Nanobody variants against a DUF2508 domain-containing protein

The target is a DUF2508 domain-containing protein from Bacillota, possibly a single domain of it: MTVGRRRGKNPRQEERQFLMEGVAQTRVLLNQAYAQFNLHSDPDLVESCVYEINALRSRYSYLVRQVKRLDASDEGLS

The binder is a nanobody (VHH) that starts as: EVQLVESGGGVVQPGGSLRLSCAASGFNFSRSIMYWYRQAAGIERELIASILNPFMIDYVDSVKGRFTISRDNSENTMYLQMNSLRAEDTGLYYCAKAKGGKLVFFGDDTDNVYWGQGTLVTVSS

This is the structural model for those sequences.
């Protein structure tokens, strides 16, 4: 039986959806961290924001790379 | 009003170098992430580099090791040093700033950025 709430969705498409949700969440966190960076003038708080932004950039890069890997395996299907 | 003015484009041979400049005004330059884009004929604009400070620099893979982004906050100017130029680097080069104090990520559409008018780089033998 293939009837479900989102008919036709396969495990790889579900993994891609999960990764894309992580990408979207990490983008939100990055924008929040950048906003915090712009609010602070204290050198230690500014430095703290830079570390947080860099950690989030690494997470973002990982997630995007995983989505690209999945898309490369599915690209070309009509 | 946000203003971005690119300069330094020209015609060079493959393997040559150019240095682009972006003069900025109308916003807090030192606290803004700045971006370089390029657009080849028949292709959408491509984000190629970004900078906030020396610890927050990103490049697209095709330019890593050949291009260097930098900025001088005292002059409100961003630079792009382009070395080992190839024919595929030909195009219009734009500096950009995101609207609303947001980040721009590789692959994003370009609806929410301020653009300069662009400077033409032609790499031909």
């Amino acid at each position: 039986m293939t009837v479900g709430r989102r008919r036709g969705k396969n495990p790889r498409q579900e993994e891609r959806q999960f990764l894309m949700e992580g990408v979207a969440q990490t983008r939100v966190l990055l924008n929040q961290a950048y906003a915090q960076f712009n609010l602070h003038s204290d050198p230690d708080l500014v430095e703290s924001c830079v570390y947080e932004i860099n950690a989030l950039r690494s997470r973002y890069s990982y997630l995007v790379r995983q989505v690209k890997r999945l898309d490369a395996s599915d690209e070309g299907l009509s | 009003e946000v203003q971005l003015v690119e300069s330094g484009g020209g015609v060079v041979q493959p393997g040559g170098s150019l240095r682009l400049s972006c003069a900025a005004s109308g916003f807090n330059f030192s606290r803004s992430i700045m971006y370089w884009y390029r657009q080849a004929a028949g292709i959408e604009r491509e984000l190629i580099a970004s900078i906030l400070n020396p610890f927050m620099i990103d490049y697209v893979d095709s330019v890593k090791g050949r291009f260097t982004i930098s900025r001088d906050n005292s002059e409100n100017t961003m630079y792009l040093q382009m070395n080992s130029l190839r024919a595929e680097d030909t195009g219009l080069y734009y500096c950009a700033k995101a609207k609303g104090g947001k980040l721009v990520f590789f692959g994003d559409d370009t609806d929410n950025v301020y653009w300069g008018q662009g400077t033409l780089v032609t790499v031909s033998s």

The site is mostly helical. Target residues R27, L30, N31, Y34, F37, N38, V46, V50, I53, N54, R57 and Y60 lie in helices, while H40 and S41 lie in a loop. The nanobody meets this surface with its binding loops, CDR1, CDR2 and CDR3. Numbering runs sequentially along each chain and follows no antibody scheme.

All structures and outcomes here come from computational prediction, and none is measured in an experiment. Each design makes one mutation in the best binder so far, called the reference, and is compared with it.

1. Q: What does D58Y do in CDR2? A: Predicted binding is reduced, and the starting design remains the reference. Binder D58 forms a salt bridge with target R57, whereas the tyrosine design cannot be placed on the target with confidence. Loss of the charge pair is a likely cause, since tyrosine is neutral and much bulkier.

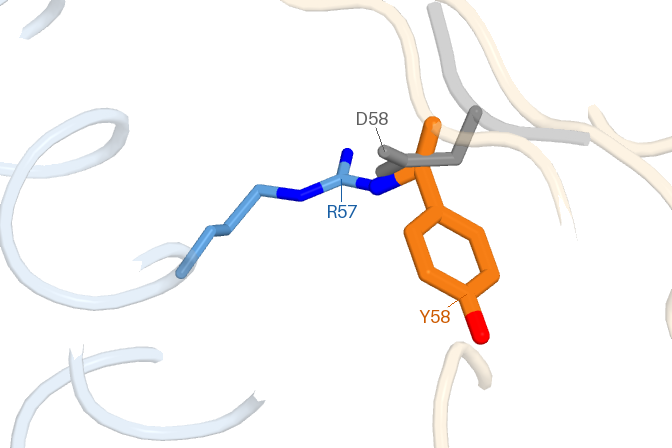
D58Y is shown beside target R57, with the old side chain in gray, the new one in orange and the target in blue. Dashes in these pictures mark polar contacts in a single prediction; the text follows the consensus of the predictions, so the two can differ.

2. Q: How does F55P, also in CDR2, compare? A: Predicted binding is essentially unchanged, so the mutation is not kept. Binder F55 only grazes target N54 and R57, and proline makes no consistent contact. Elsewhere, binder L103 stops packing against target N31. The phenyl ring at position 55 appears to contribute little.

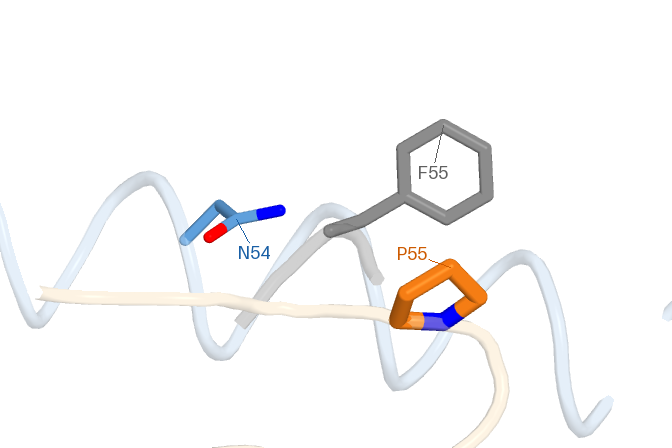
F55P is shown with target N54.

3. Q: What happens with F105N in CDR3? A: The design scores below the reference. Binder F105 rests against target R27, L30 and Y60, and with asparagine no reliable arrangement of the complex emerges. A small polar amide is probably a poor substitute on a patch formed by a leucine, an aromatic ring and the long arm of an arginine.

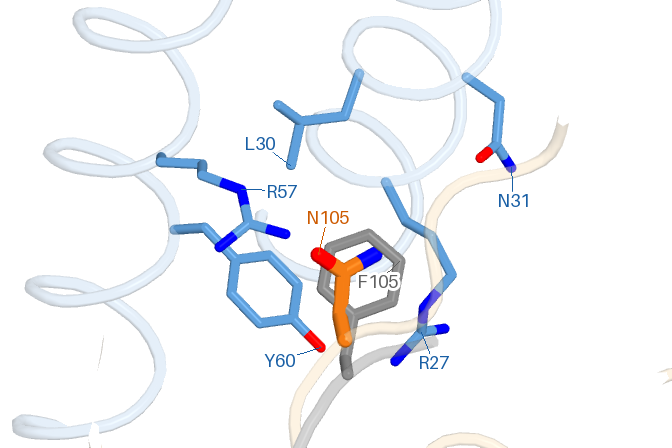
F105N is shown among target R27, L30, N31, R57 and Y60.

4. Q: What about F105W at the same position? A: It leaves predicted binding about the same, and F105 stays. Tryptophan covers target R27, L30 and Y60 as phenylalanine does. Binder R31 gains packing with target V46, and binder L52 with target I53, but binder L103 loses its backbone hydrogen bond to target N31. These shifts may offset one another.

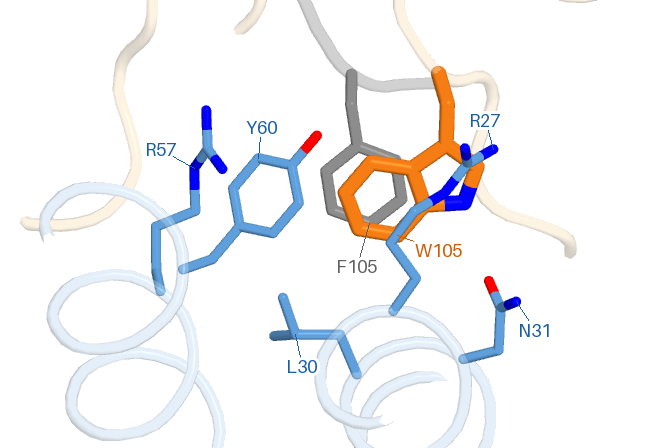
F105W is shown among target R27, L30, N31, R57 and Y60.

5. Q: How does R31L in CDR1 fare? A: It reduces predicted binding. Binder R31 hydrogen-bonds to the backbone of target F37 and H40, lies against F37, and has a backbone hydrogen bond with target Y34. The leucine design has no dependable placement. Leucine offers a nonpolar surface but no side-chain hydrogen bond donors, which may account for the drop.

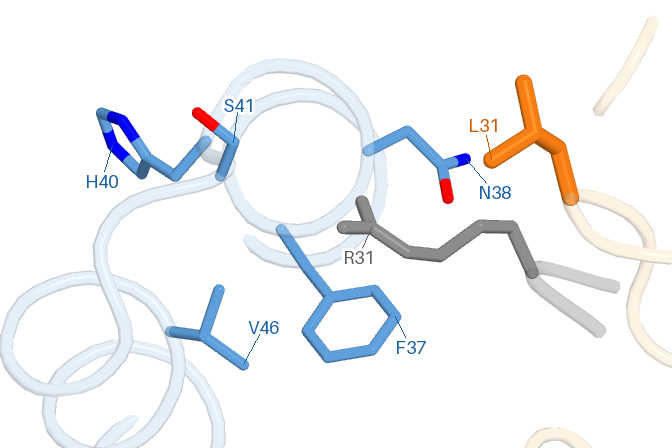
R31L is shown near target F37, N38, H40, S41 and V46.

6. Q: What is the effect of R31S? A: This design scores below the reference, and its position on the target is uncertain. Serine can form hydrogen bonds, but it is probably too short to reach the backbone of target F37 and H40 as arginine does. Polarity alone does not seem to be enough.

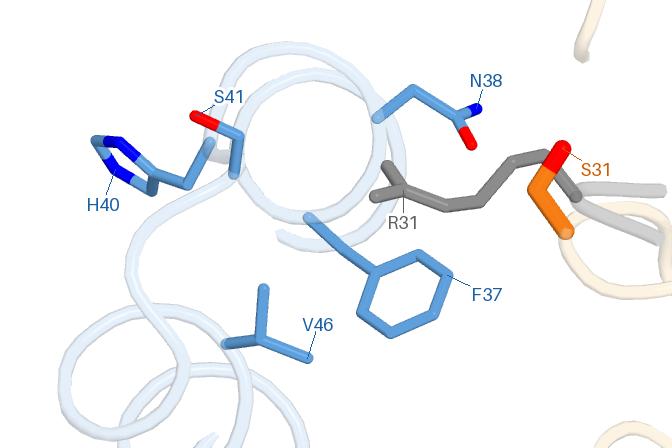
R31S is shown near target F37, N38, H40, S41 and V46.

7. Q: What does F55S do in CDR2? A: Predicted binding is improved, and this design becomes the reference. Where phenylalanine only brushes the surface, binder S55 forms a hydrogen bond to target N54 and a backbone hydrogen bond to target R57. Proline also removes the ring yet brings no gain, so the new polar contacts are the likelier explanation.

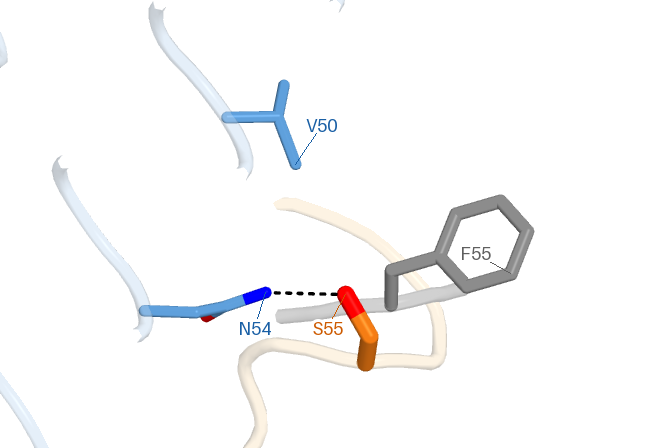
F55S is shown with target V50 and N54.

8. Q: With S55 in place, how does R31F compare? A: Predicted binding is reduced. A phenyl ring could in principle stack with target F37, but the modelled complex is too uncertain to show any such contact. Like leucine, phenylalanine cannot supply arginine's hydrogen bonds to the target backbone, which is plausibly what matters.

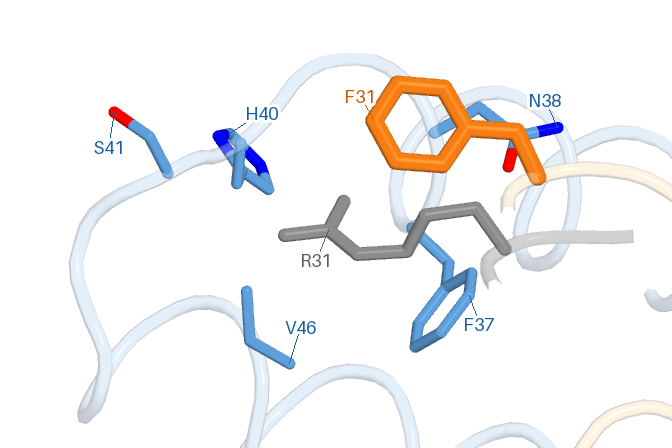
R31F is shown near target F37, N38, H40, S41 and V46.

9. Q: What follows from D58W in CDR2? A: The design scores below the reference. The salt bridge from binder D58 to target R57 gives way to a glancing touch from tryptophan. Aromatic rings can pair favorably with arginine, but the tyrosine and tryptophan results together suggest that a negative charge serves better here.

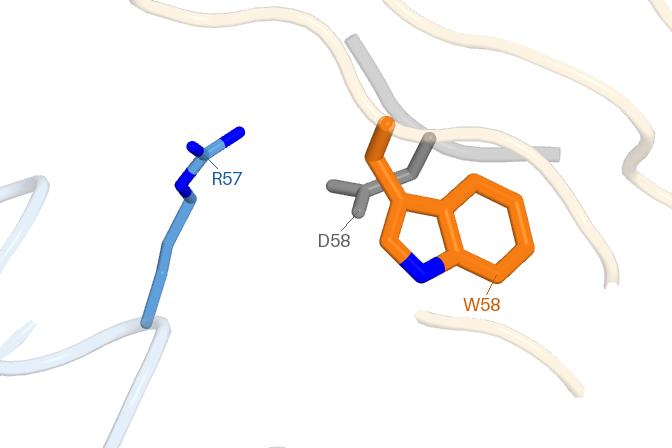
D58W is shown beside target R57.

10. Q: How does S32P in CDR1 affect the design? A: It reduces predicted binding. Serine and proline both make only marginal contact with target Y34, but neighboring binder R31 loses its backbone hydrogen bond to Y34 and its packing against target F37. Proline restricts the backbone and may bend the loop away from its preferred shape.

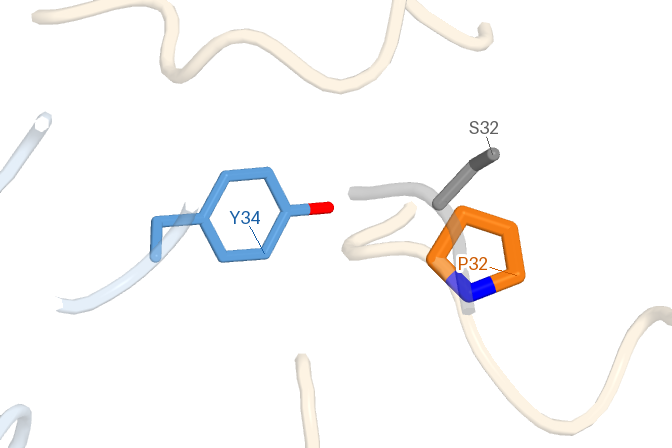
S32P is shown beside target Y34.

11. Q: What happens with R31G? A: It scores below the reference. Glycine keeps the backbone hydrogen bond to target Y34, but the bonds to the backbone of target F37 and H40 disappear, along with the packing against F37. This supports the idea that the arginine side chain itself contributes to the interface.

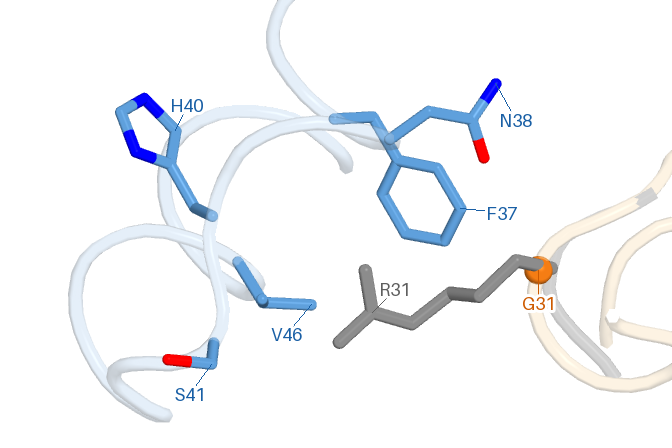
R31G is shown near target F37, N38, H40, S41 and V46.

12. Q: What does D108Y do in CDR3? A: Predicted binding is greatly reduced. Binder D108 forms a salt bridge with target R27, and the tyrosine design yields no trustworthy bound structure. Losing the charge pair is the simplest explanation. The aspartate might also help hold target R27 where binder F105 can lie against it.

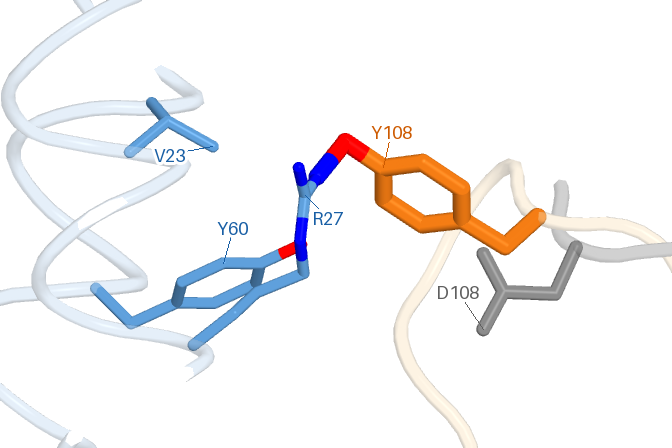
D108Y is shown with target V23, R27 and Y60.

13. Q: How does S32D in CDR1 compare? A: The design scores below the reference. Aspartate forms a hydrogen bond to target Y34, which binder S32 scarcely reaches, so the contacts do not explain the result. One possibility is that drawing a charged group out of water costs more than the new bond returns.

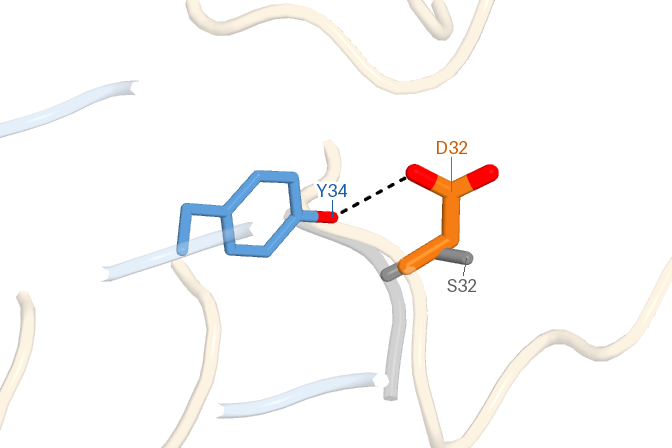
S32D is shown beside target Y34.

14. Q: What is the effect of M56I in CDR2? A: The design scores above the reference and replaces it, carrying F55S+M56I. Methionine lies against target I53 and R57, and isoleucine keeps those contacts while adding target N54. Binder R31 also gains a backbone hydrogen bond to target N38, and binder L52 gains packing with target Y34. The branched, less flexible side chain may seat the nanobody more snugly on the helices.

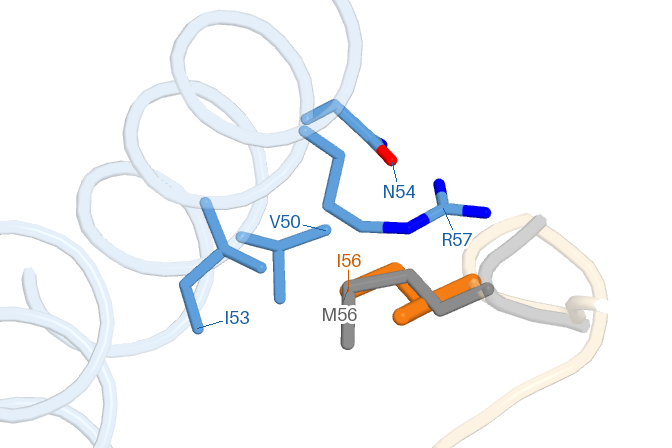
M56I is shown with target V50, I53, N54 and R57.

15. Q: What does F105W do when added to F55S+M56I? A: Predicted binding is sharply reduced. Tryptophan still meets target R27, L30 and Y60, but binder R31 loses its backbone hydrogen bond to target N38, and binder L103 its packing against target N31. The same mutation is roughly neutral in design 4, so the altered CDR2 may leave the interface less able to adjust around a larger ring.

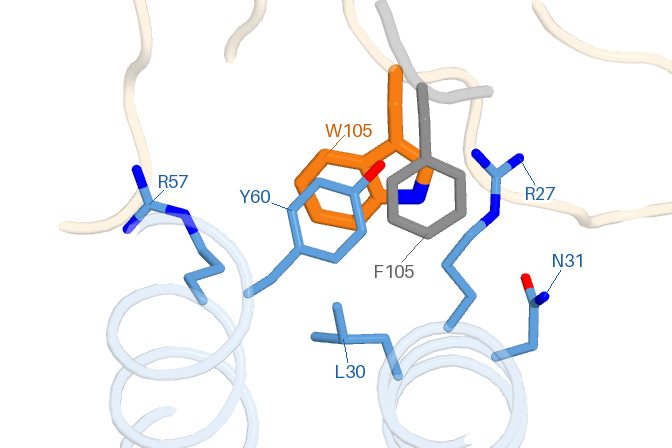
F105W is shown among target R27, L30, N31, R57 and Y60.

16. Q: How does F105I fare? A: It scores far below the reference. No convincing placement emerges to show whether isoleucine can take over the contacts with target R27, L30 and Y60. Together with the asparagine and tryptophan results, this suggests that the patch suits a flat ring of phenylalanine's size, and that being hydrophobic is not sufficient.

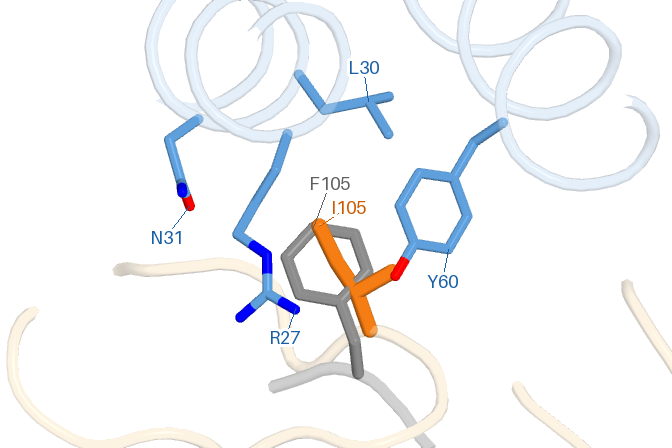
F105I is shown among target R27, L30, N31 and Y60.

17. Q: What happens with L103I in CDR3? A: It improves predicted binding, and the reference becomes F55S+M56I+L103I. Leucine and isoleucine both nestle against target L30, N31 and Y34, with a backbone hydrogen bond to N31. The contacts therefore do not explain the gain, though branching closer to the backbone may refine the fit or steady the loop.

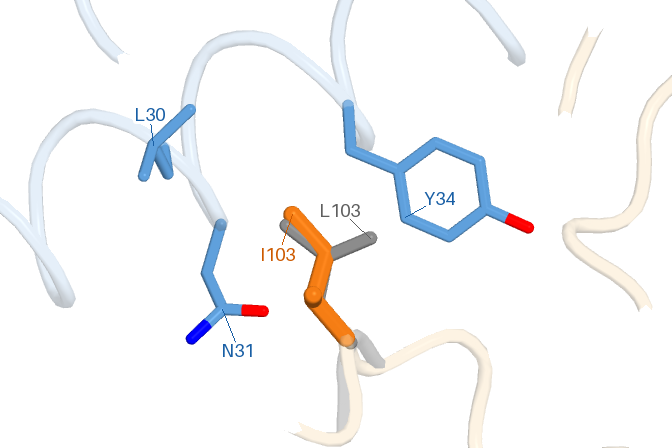
L103I is shown with target L30, N31 and Y34.

18. Q: What does K102M do at the neighboring position? A: Predicted binding is about unchanged, and K102 stays. Lysine only skims target N31 and Y34, while methionine settles against N31. Trading a charge for this extra packing seems to bring no net benefit at the edge of the interface.

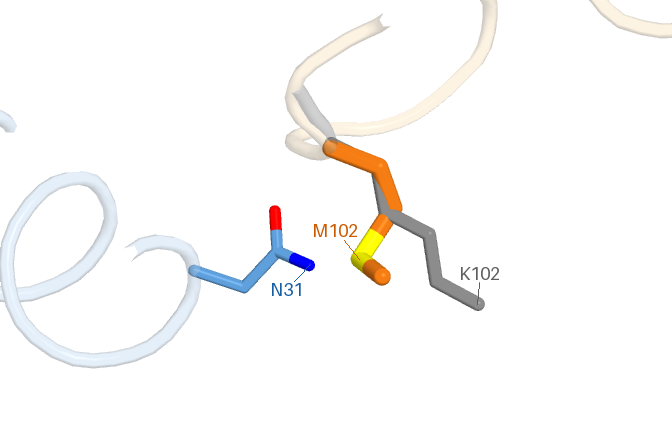
K102M is shown beside target N31.

19. Q: How does G101A in CDR3 compare? A: It scores roughly level with the reference and is not kept. Glycine has only faint contact with target Y34, whereas alanine, with its added methyl group, meets target Y34, A35 and N38. However, binder R31 loses its backbone hydrogen bond to target Y34, and binder I56 loses a contact with target V50. The gains and losses may cancel.

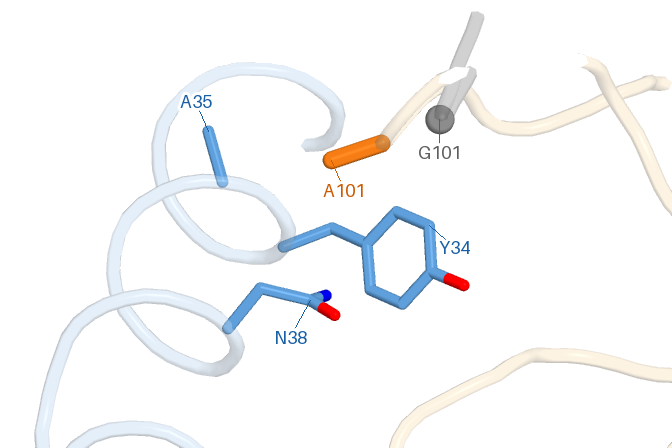
G101A is shown with target Y34, A35 and N38.

The best design overall is F55S+M56I+L103I. It scores far above the starting design, and its interface is predicted with moderate confidence. Its sequence is: EVQLVESGGGVVQPGGSLRLSCAASGFNFSRSIMYWYRQAAGIERELIASILNPSIIDYVDSVKGRFTISRDNSENTMYLQMNSLRAEDTGLYYCAKAKGGKIVFFGDDTDNVYWGQGTLVTVSS

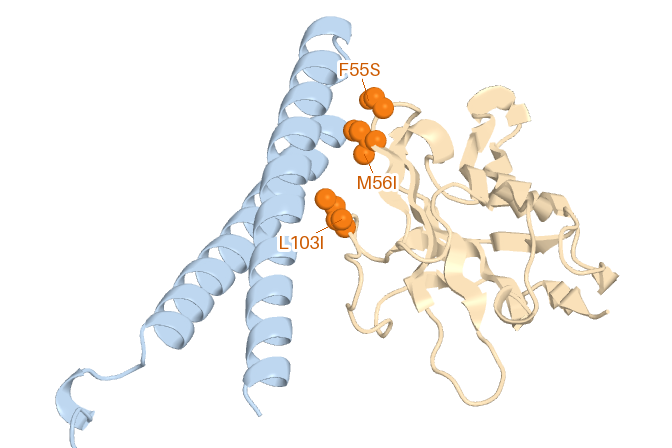
The whole final complex is shown with the target in pale blue, the binder in pale orange and the side chains changed by F55S+M56I+L103I as orange spheres.

Against this target, the predictions favor charged anchors around closely fitted nonpolar side chains. Acidic binder residues D58 and D108 pair with target R57 and R27, respectively. Binder R31 has the length and hydrogen bond donors to reach the backbone of target F37 and H40, and it scores above every replacement tried.

For packing, the predictions favor phenylalanine at binder position 105, against target R27, L30 and Y60. They favor isoleucine at binder position 103, against target L30, N31 and Y34, and at position 56, against target V50, I53 and R57. A small polar serine at binder position 55 suits target N54. Binder I33, L52 and I57 also contact target Y34, F37 and R57, respectively, though no design tests alternatives to them.

The changes to avoid in the binder, by these predictions, are aromatic rings in place of D58 or D108, short or nonpolar residues in place of R31, and proline or aspartate at position 32. Asparagine and isoleucine are disfavored at position 105, as is tryptophan once S55 and I56 are present. Extra contact at positions 101 and 102 brings no clear predicted gain, so a new contact is best judged together with what happens across the rest of the interface.